Scientist: The site on this MafI family immunity protein from Xanthomonas is largely helical and mixes greasy side chains with amides and charges. How does a nanobody cover the former without stranding the latter away from water?

The target sequence is: MSIYMTTIKIISLIQKFSDRLNKILIEGVLDYVNNGEAKLAFEILCDHLSEYEINISSSEYNEAAELALQLGFEMKNPPFKYLEQLKNDGVTDLT

The starting nanobody is: DVQLVESGGGLVQPGGSLRLSCAASGRTSSIEVMGWFRQAPGKEREFIGAIEISVSSIYYALSEYGRFTISRDNSKNTLYLQMNSLRPEDTAVYYCAALVLLDPRDPRLRLYWGQGTLVTVSS

Here is the predicted structure of the unmutated complex.
Amino acid sequence: MSIYMTTIKIISLIQKFSDRLNKILIEGVLDYVNNGEAKLAFEILCDHLSEYEINISSSEYNEAAELALQLGFEMKNPPFKYLEQLKNDGVTDLT
Amino acid sequence: DVQLVESGGGLVQPGGSLRLSCAASGRTSSIEVMGWFRQAPGKEREFIGAIEISVSSIYYALSEYGRFTISRDNSKNTLYLQMNSLRPEDTAVYYCAALVLLDPRDPRLRLYWGQGTLVTVSS
């Protein structure tokens, strides 16, 4: 996967959280992309997700984990190590 | 600087087809990726697919691969989205995006968006 395609996938992921993160935070992250700092933007996005304890789906977690590895991050390090505990696929206990 | 203008949106019945265009102007030789996103009312902006210009490689989001086709006319700097078998849930504003390499010695990429074109799928 080229860095160009990786960058478009980072943008795609940021957009998925536009309704779950404060609009100002999303705009700030996208501004990093607009200034050529897509890797930093991705890192900051993940930091926001963990800091604000945003629920994410298993699919979204897998996307973030794949991107982190492609970008050379280690999942054991913050903020990525906190992402797995954010998973919530919307399953509701009906009892 | 790059400008993107989408066109081809409109009202179409379920099961119909529509072809969207995105015309790029300005520093078009510096474009590395062009792609399509959409945003339905009340939903987040969704990636559809993109083409990496230099190698003509196309990547699609998994959910829409079978009904949507991306193509490009190199001579006109125009990206196309062919949409077939349209459904009411395809109703959205469709956005063109471009990643531009402004300086080969500084490999940072800049993102440009079009203003969008509305597609309404309704009986």
């Amino acid at each position: 996967m080229s860095i160009y395609m990786t960058t478009i996938k980072i943008i795609s992921l940021i957009q998925k959280f536009s309704d779950r993160l404060n609009k100002i935070l999303i705009e700030g992250v996208l501004d990093y992309v607009n200034n050529g700092e897509a890797k930093l933007a991705f890192e900051i996005l993940c930091d926001h997700l963990s800091e604000y304890e945003i629920n994410i789906s298993s699919s979204e977690y897998n996307e973030a984990a794949e991107l982190a590895l492609q970008l050379g991050f280690e999942m054991k390090n913050p903020p990525f190590k906190y992402l797995e505990q954010l998973k919530n696929d919307g399953v509701t206990d009906l009892t | 600087d790059v400008q993107l203008v989408e066109s081809g949106g409109g009202l179409v019945q379920p099961g119909g087809s529509l072809r969207l265009s995105c015309a790029a102007s300005g520093r078009t030789s510096s474009i590395e990726v062009m792609g399509w996103f959409r945003q339905a009312p009340g939903k987040e902006r969704e990636f559809i697919g993109a083409i990496e210009i230099s190698v003509s490689s196309i990547y699609y989001a998994l959910s829409e691969y079978g009904r949507f086709t991306i193509s490009r006319d190199n001579s006109k700097n125009t990206l196309y989205l062919q949409m077939n078998s349209l459904r009411p849930e395809d109703t959205a504003v469709y956005y063109c995006a471009a990643l531009v390499l402004l300086d080969p010695r500084d490999p940072r990429l800049r993102l440009y968006w079009g203003q969008g074109t509305l597609v309404t799928v309704s009986s």

Colleague: That depends on which side chains meet. All the structures and binding outcomes here come from computation, with nothing measured. Numbering runs sequentially along each chain, following no antibody scheme. Each mutant is made from the best design so far, the incumbent, and compared with it.

Scientist: Is the nanobody a worse binder after Glu32 to Lys in CDR1 and Arg110 to Tyr in CDR3?

Colleague: Yes, it is predicted to bind far worse. In the incumbent, Glu32 lies against target Tyr4, and Arg110 hydrogen-bonds to the backbone of target Asn34. The mutant has no reliable placement, so either the charge reversal or the loss of arginine could be responsible.

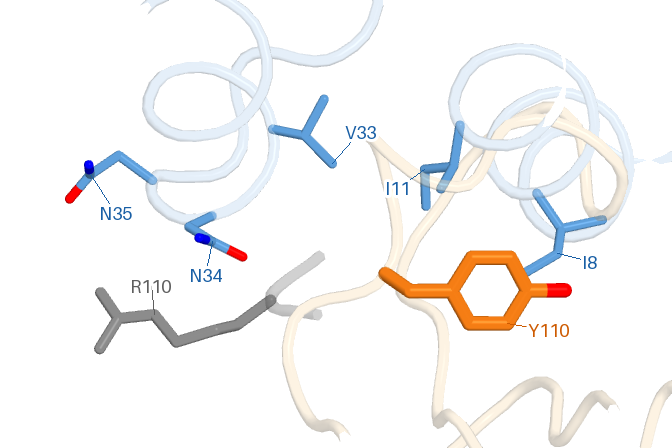
Arg110 to Tyr is overlaid on the earlier pose near target Val33, Asn34 and Asn35, with the old side chain gray, the new orange and target residues blue. Only one of the repeated predictions is pictured each time, with dashes for its possible hydrogen bonds; the text follows the consensus of the predictions, so the two can differ.

Scientist: Any binding penalty from Leu101 to Gly and Pro107 to Glu, both in CDR3?

Colleague: None is predicted, and no bonus either. Position 101 loses a faint contact with target Tyr4, while Glu107 just reaches target Ile3. Neither position appears to contribute much in this pose, and the incumbent stays.

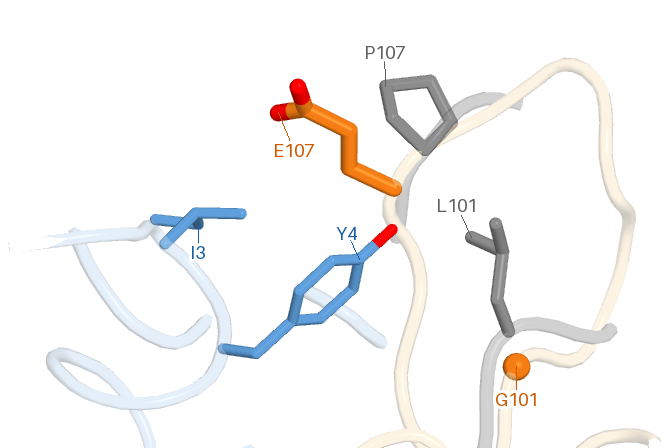
Pro107 to Glu and Leu101 to Gly are shown with target Ile3 and Tyr4.

Scientist: Is the mutant with Leu109 to Tyr and Leu111 to Gln in CDR3 the better binder?

Colleague: No, it is predicted to be much worse. Leu109 normally rests on target Tyr4 and Thr7, and Leu111 on target Ile11 and Val33. A bulky ring or a polar amide might spoil that fit, but the mutant's pose is too uncertain to say which.

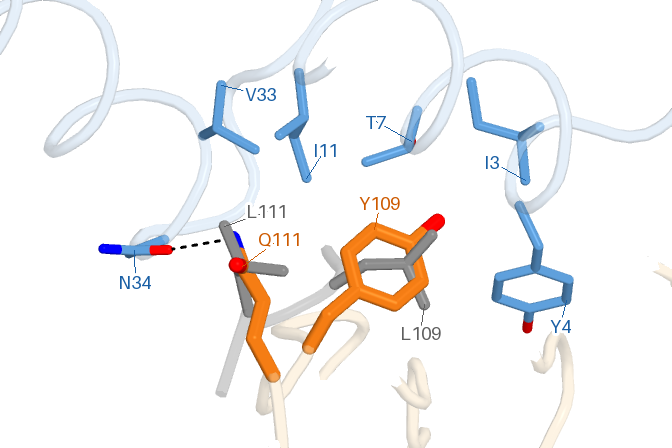
Leu109 to Tyr and Leu111 to Gln are shown with target Tyr4, Thr7, Ile11 and Val33.

Scientist: Does Pro107 to Leu with Leu111 to Gln disrupt association?

Colleague: No, predicted association is essentially unaffected. Gln111 keeps the contact with target Ile11 but loses target Val33, and Leu107 grazes target Tyr4. Glutamine is tolerated here, which casts suspicion on Tyr109 in the previous mutant.

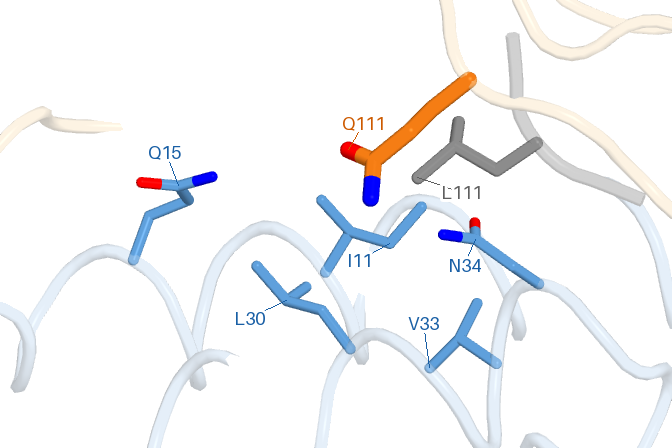
Leu111 to Gln is shown with target Ile11, Val33 and Asn34.

Scientist: If the incumbent acquires Ile51 to Asp in CDR2 and Leu111 to Ser, which way does binding move?

Colleague: Downward, by prediction. Ser111 trades leucine's nonpolar contacts for a hydrogen bond to target Asn34, while position 51 only skims target Met5 either way. The trade may be poor, or a charge may be unwelcome in isoleucine's place.

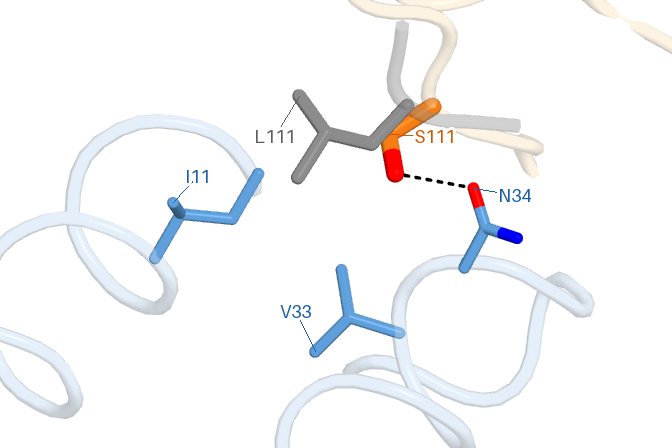
Leu111 to Ser is shown with target Ile11, Val33 and Asn34.

Scientist: Is it a worse binder after Ile58 to Thr in CDR2 and Leu109 to Asn?

Colleague: Yes, computed binding is worse, and no dependable pose emerges. Ile58 has no consistent target contact, so removing leucine from target Tyr4 and Thr7 seems the likelier cause.

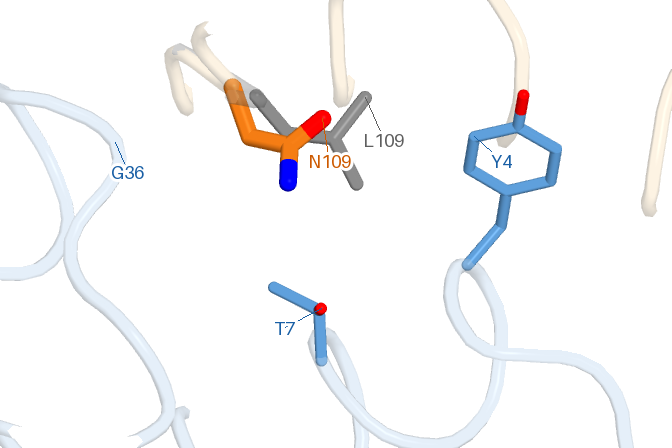
Leu109 to Asn is overlaid on the earlier pose near target Tyr4, Thr7 and Gly36.

Scientist: Any penalty from pairing Leu109 to Asn with Pro107 to Glu?

Colleague: Yes, a predicted penalty. Asn109 only brushes target Tyr4, Thr7 and nearby residues, and Glu107 finds no lasting partner. Since Glu107 is tolerated in an earlier mutant, position 109 probably needs a nonpolar surface against the target's tyrosine ring.

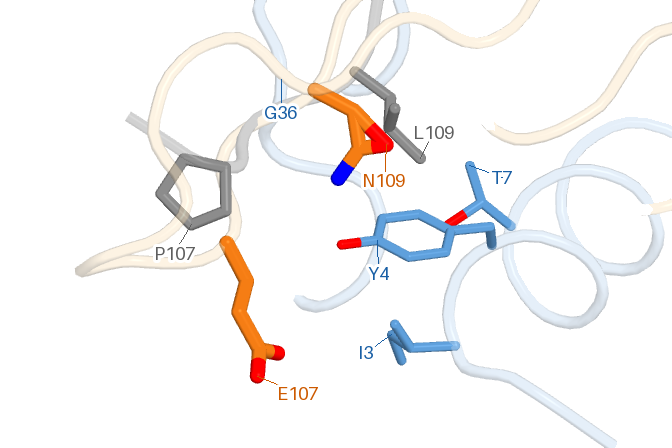
Leu109 to Asn and Pro107 to Glu are shown with target Ile3, Tyr4 and Thr7.

Scientist: Do Leu99 to His, Arg108 to Lys and Arg110 to Ile, all in CDR3, make a better binder?

Colleague: No, a far worse one is predicted. They put at risk Leu99's contact with target Thr7 and Ile8, Arg108's salt bridge to target Glu37, and Arg110's hydrogen bond to target Asn34. Without a trustworthy pose, the damage cannot be traced.

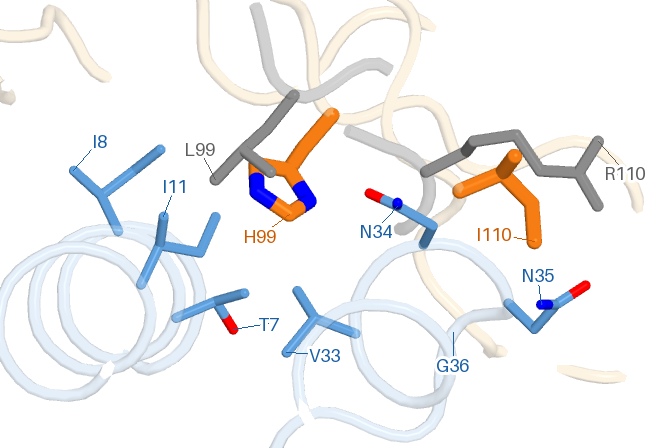
Leu99 to His and Arg110 to Ile are shown with target Thr7, Ile8 and Asn34.

Scientist: Do Glu52 to Thr in CDR2 and Leu109 to Met disrupt association?

Colleague: Yes, modelled association suffers, and the pose is uncertain. Glu52 hydrogen-bonds to target Ser2 and leans on target Tyr4. Threonine may be too short for that, or flexible methionine may fit less well than branched leucine.

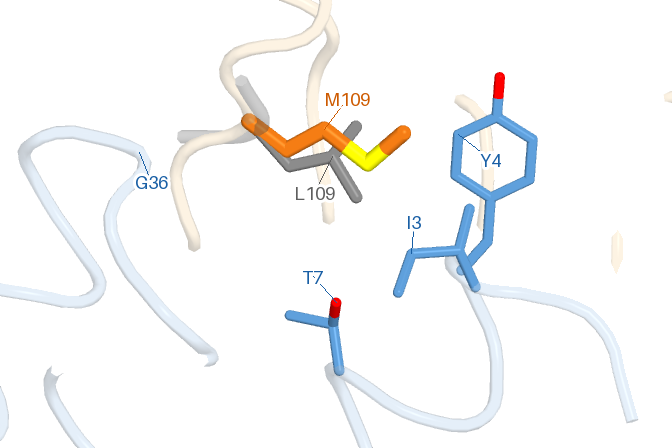
Leu109 to Met is overlaid on the earlier pose near target Ile3, Tyr4 and Thr7.

Scientist: Suppose CDR2 acquires Ala50 to Ile and Ser57 to Trp. Where does binding go?

Colleague: It is expected to fall. Ala50 sits against target Met5, which Ser57 only just reaches. Larger side chains could crowd that methionine, though there is no reliable pose to confirm it. The starting design remains the incumbent.

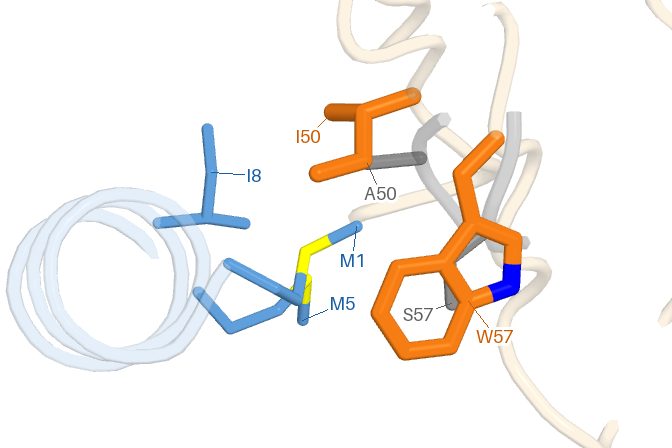
Ala50 to Ile and Ser57 to Trp are shown with target Met1, Met5 and Ile8.

Scientist: Is the nanobody worse after Glu32 to Gly and Val33 to Phe in CDR1?

Colleague: No, it is predicted to bind better, and both substitutions carry forward. Where valine meets only target Tyr4, Phe33 spans Tyr4, Met5 and Ile8, a hydrophobic patch suited to a broad ring. Gly32 largely lets go of Tyr4, perhaps making room. Elsewhere, binder Leu111 gains a backbone-to-backbone hydrogen bond with target Asn34. The credit belongs to the pair.

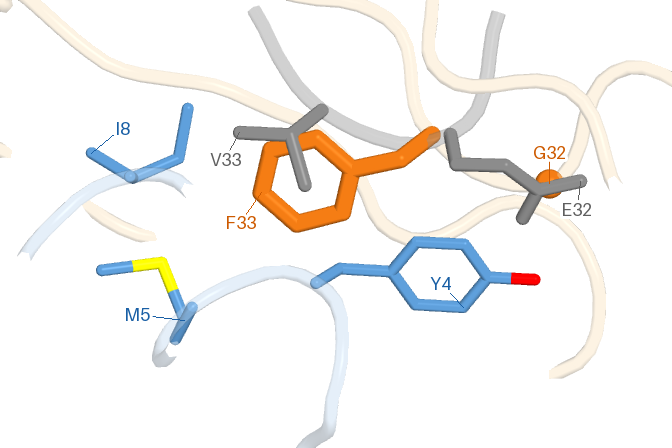
Val33 to Phe and Glu32 to Gly are shown with target Tyr4, Met5 and Ile8.

Scientist: Any penalty from Pro107 to His and Leu109 to Val?

Colleague: None; the prediction is a bonus, and this becomes the incumbent. Proline merely grazes target Ile3, whereas His107 settles against target Ile3 and Leu71 and hydrogen-bonds to the backbone of target Gln70. Histidine offers both a flat face and polar nitrogens, which plausibly suits that spot. Val109 keeps leucine's contacts with target Ile3 and Tyr4, and binder Leu101 now joins it there, perhaps because the loop seats more closely.

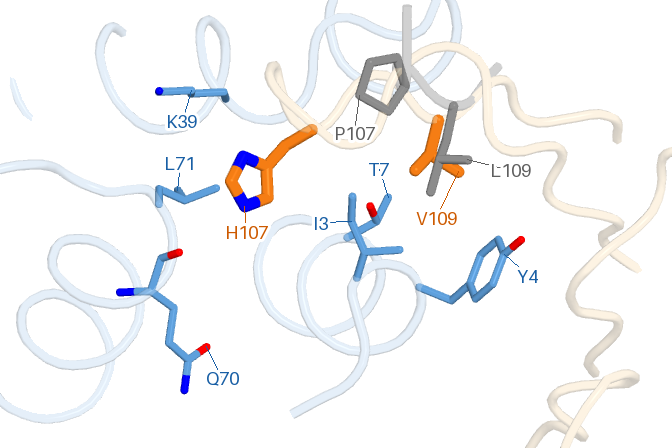
Leu109 to Val and Pro107 to His are shown with target Ile3, Tyr4, Gln70 and Leu71.

Scientist: Is the mutant with Met34 to Gln in CDR1, plus Pro104 to Tyr and Arg110 to Lys in CDR3, the better binder?

Colleague: Yes, it is predicted to be better, and all three are kept. Tyr104 turns a glancing contact with target Ile3 into a substantial one. Arg110 by now only skims the target, whereas Lys110 lies along target Asn35 and hydrogen-bonds to it. Position 34 makes no stable contact before or after, so contacts explain no role for it.

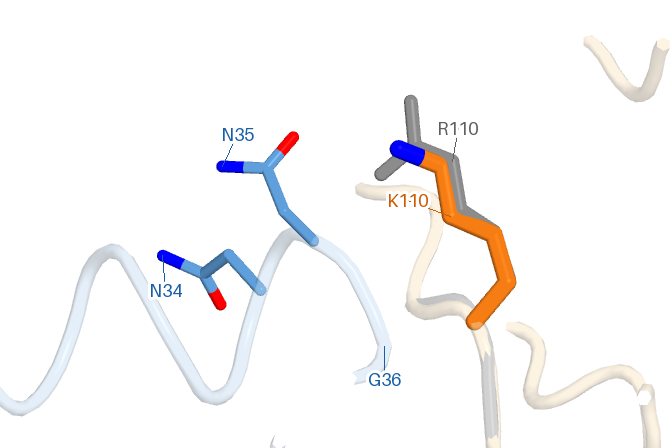
Arg110 to Lys is shown with target Asn34, Asn35 and Gly36.

Scientist: Do Phe33 to Leu and Glu52 to Gln disrupt association?

Colleague: Yes, severely, in the prediction. Leu33 retains target Tyr4 but loses Met5 and Ile8, and binder Lys110 releases target Asn35. Gln52 preserves glutamate's contacts, so the missing ring is the likelier culprit, although the lost charge may matter too.

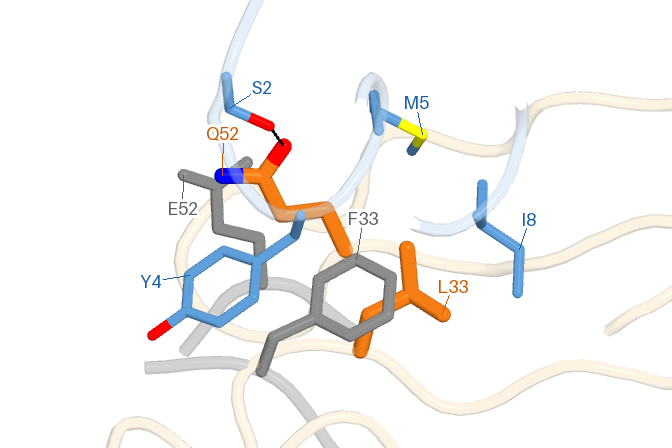
Phe33 to Leu and Glu52 to Gln are shown with target Ser2, Tyr4, Met5 and Ile8.

Scientist: With Phe33 to Val, Ile58 to Thr and Val109 to Leu, which way would binding move?

Colleague: Sharply downward, as computed. The pose shifts: binder Val33 misses target Met5, Leu109 exchanges target Ile3 for Thr7, and Leu101 also leaves Ile3. Position 58 still has no regular partner. This suggests that Phe33 and Val109 help seat the binder, though their effects aren't separated.

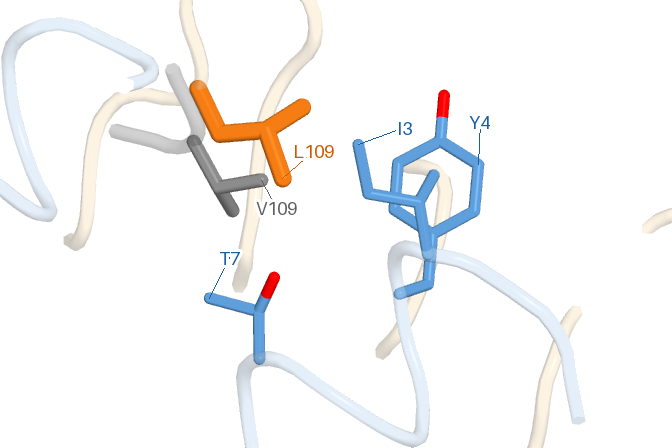
Val109 to Leu is shown with target Ile3, Tyr4 and Thr7, the old binder overlaid on the new pose.

Scientist: Is it a worse binder after Gly32 to Ile and Arg108 to Tyr?

Colleague: Yes, far worse by prediction, with no convincing placement. Neutral tyrosine cannot reproduce Arg108's salt bridge to target Glu37, and isoleucine adds bulk where glycine scarcely meets target Tyr4. Either could hurt.

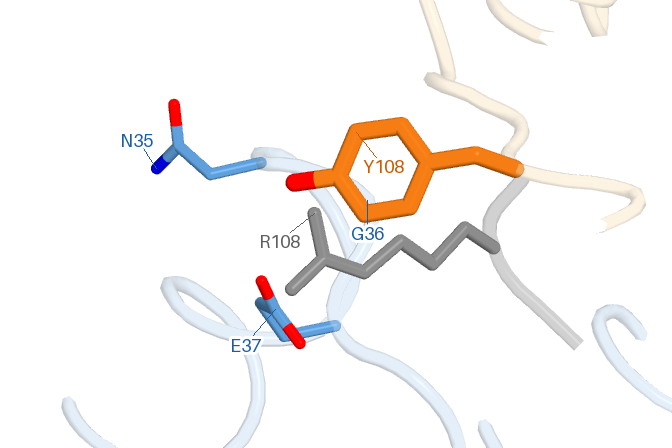
Arg108 to Tyr is overlaid on the earlier pose near target Asn35, Gly36 and Glu37.

Scientist: Any penalty from Gly32 to Glu and Leu101 to Val?

Colleague: Yes, a large predicted penalty. Glu32 regains target Tyr4, but the shorter Val101 loses target Ile3. The pose shifts, and framework Phe37 and Phe47 part from target Ile8 and Met5, respectively. Leu101 looks dispensable in the starting design, so either it matters more in the incumbent or glycine at 32 does.

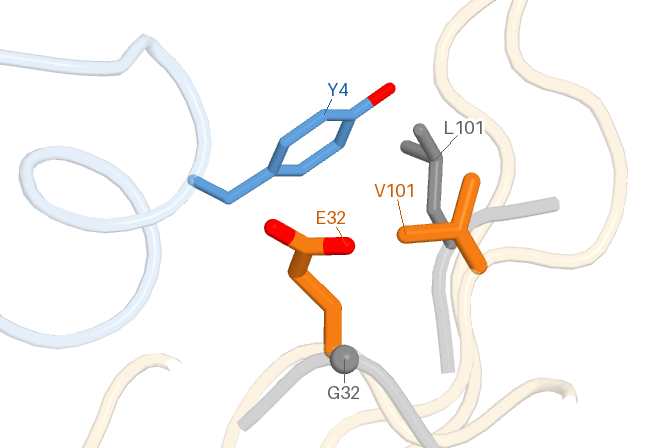
Leu101 to Val and Gly32 to Glu are shown with target Tyr4, the old binder overlaid on the new pose.

Scientist: Do Phe33 to Val, His107 to Leu and Lys110 to Arg give the better binder?

Colleague: No, it is predicted to be much worse. In a shifted pose, binder Val33 lacks target Met5, and Arg110 lacks the hydrogen bond to target Asn35. Where histidine nestles among target Ile3, Lys39 and Leu71, Leu107 only brushes Ile3. Any of these losses may contribute.

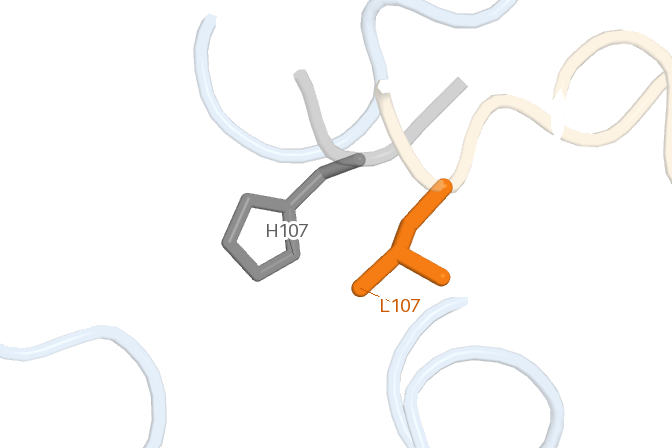
His107 to Leu is shown with the old binder overlaid on the new pose and no target residue near enough to draw.

Scientist: Do Lys110 to Asn and Leu111 to Arg disrupt association?

Colleague: Yes, modelled association is greatly weakened. Asn110 loses the hydrogen bond to target Asn35, perhaps for lack of reach. Arg111 leaves target Val33 for Ile11 and a hydrogen bond to Asn34, while binder Glu52 loses its bond to target Ser2. As with Ser111, a new hydrogen bond doesn't guarantee a gain.

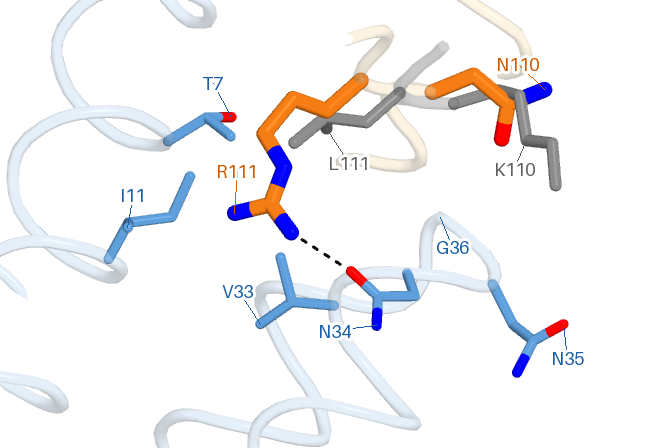
Leu111 to Arg and Lys110 to Asn are shown with target Ile11, Val33, Asn34 and Asn35.

Scientist: Which design comes out best overall?

Colleague: The incumbent carrying Gly32, Phe33, Gln34, Tyr104, His107, Val109 and Lys110. It is predicted to bind far better than the start, with a confidently modelled interface.

Its sequence is: DVQLVESGGGLVQPGGSLRLSCAASGRTSSIGFQGWFRQAPGKEREFIGAIEISVSSIYYALSEYGRFTISRDNSKNTLYLQMNSLRPEDTAVYYCAALVLLDYRDHRVKLYWGQGTLVTVSS

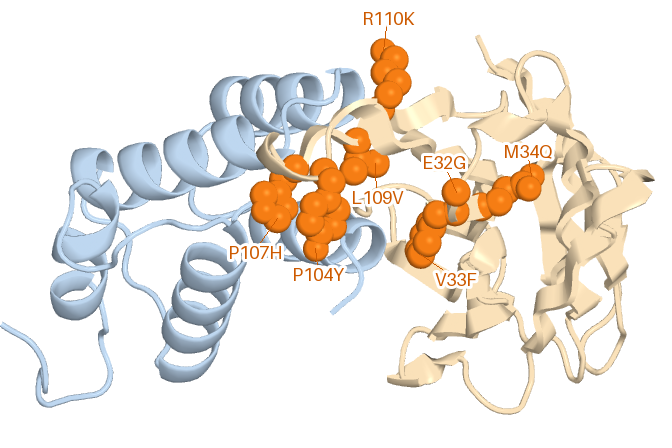
The final complex shows the target in pale blue and the binder in pale orange, with side chains that differ from the start as orange spheres.

Scientist: So what does this target want from a binder?

Colleague: The predictions favor close hydrophobic coverage of target Ile3, Tyr4, Met5 and Ile8. On the binder, that means an aromatic ring at 33 and aliphatic side chains at 99, 101 and 109, supported by Tyr104, Tyr59 and framework Phe37 and Phe47. Around this patch they favor His107 against target Leu71, Leu111 against target Val33, and polar partners with enough reach: Glu52 for target Ser2, Arg108 for target Glu37 and Lys110 for target Asn35.

They argue against shrinking binder position 33, replacing Gly32, adding bulk at 50 and 57, putting asparagine or tyrosine at 109, or removing the charge at 108. Because the substitutions come in groups, each of these preferences remains an inference.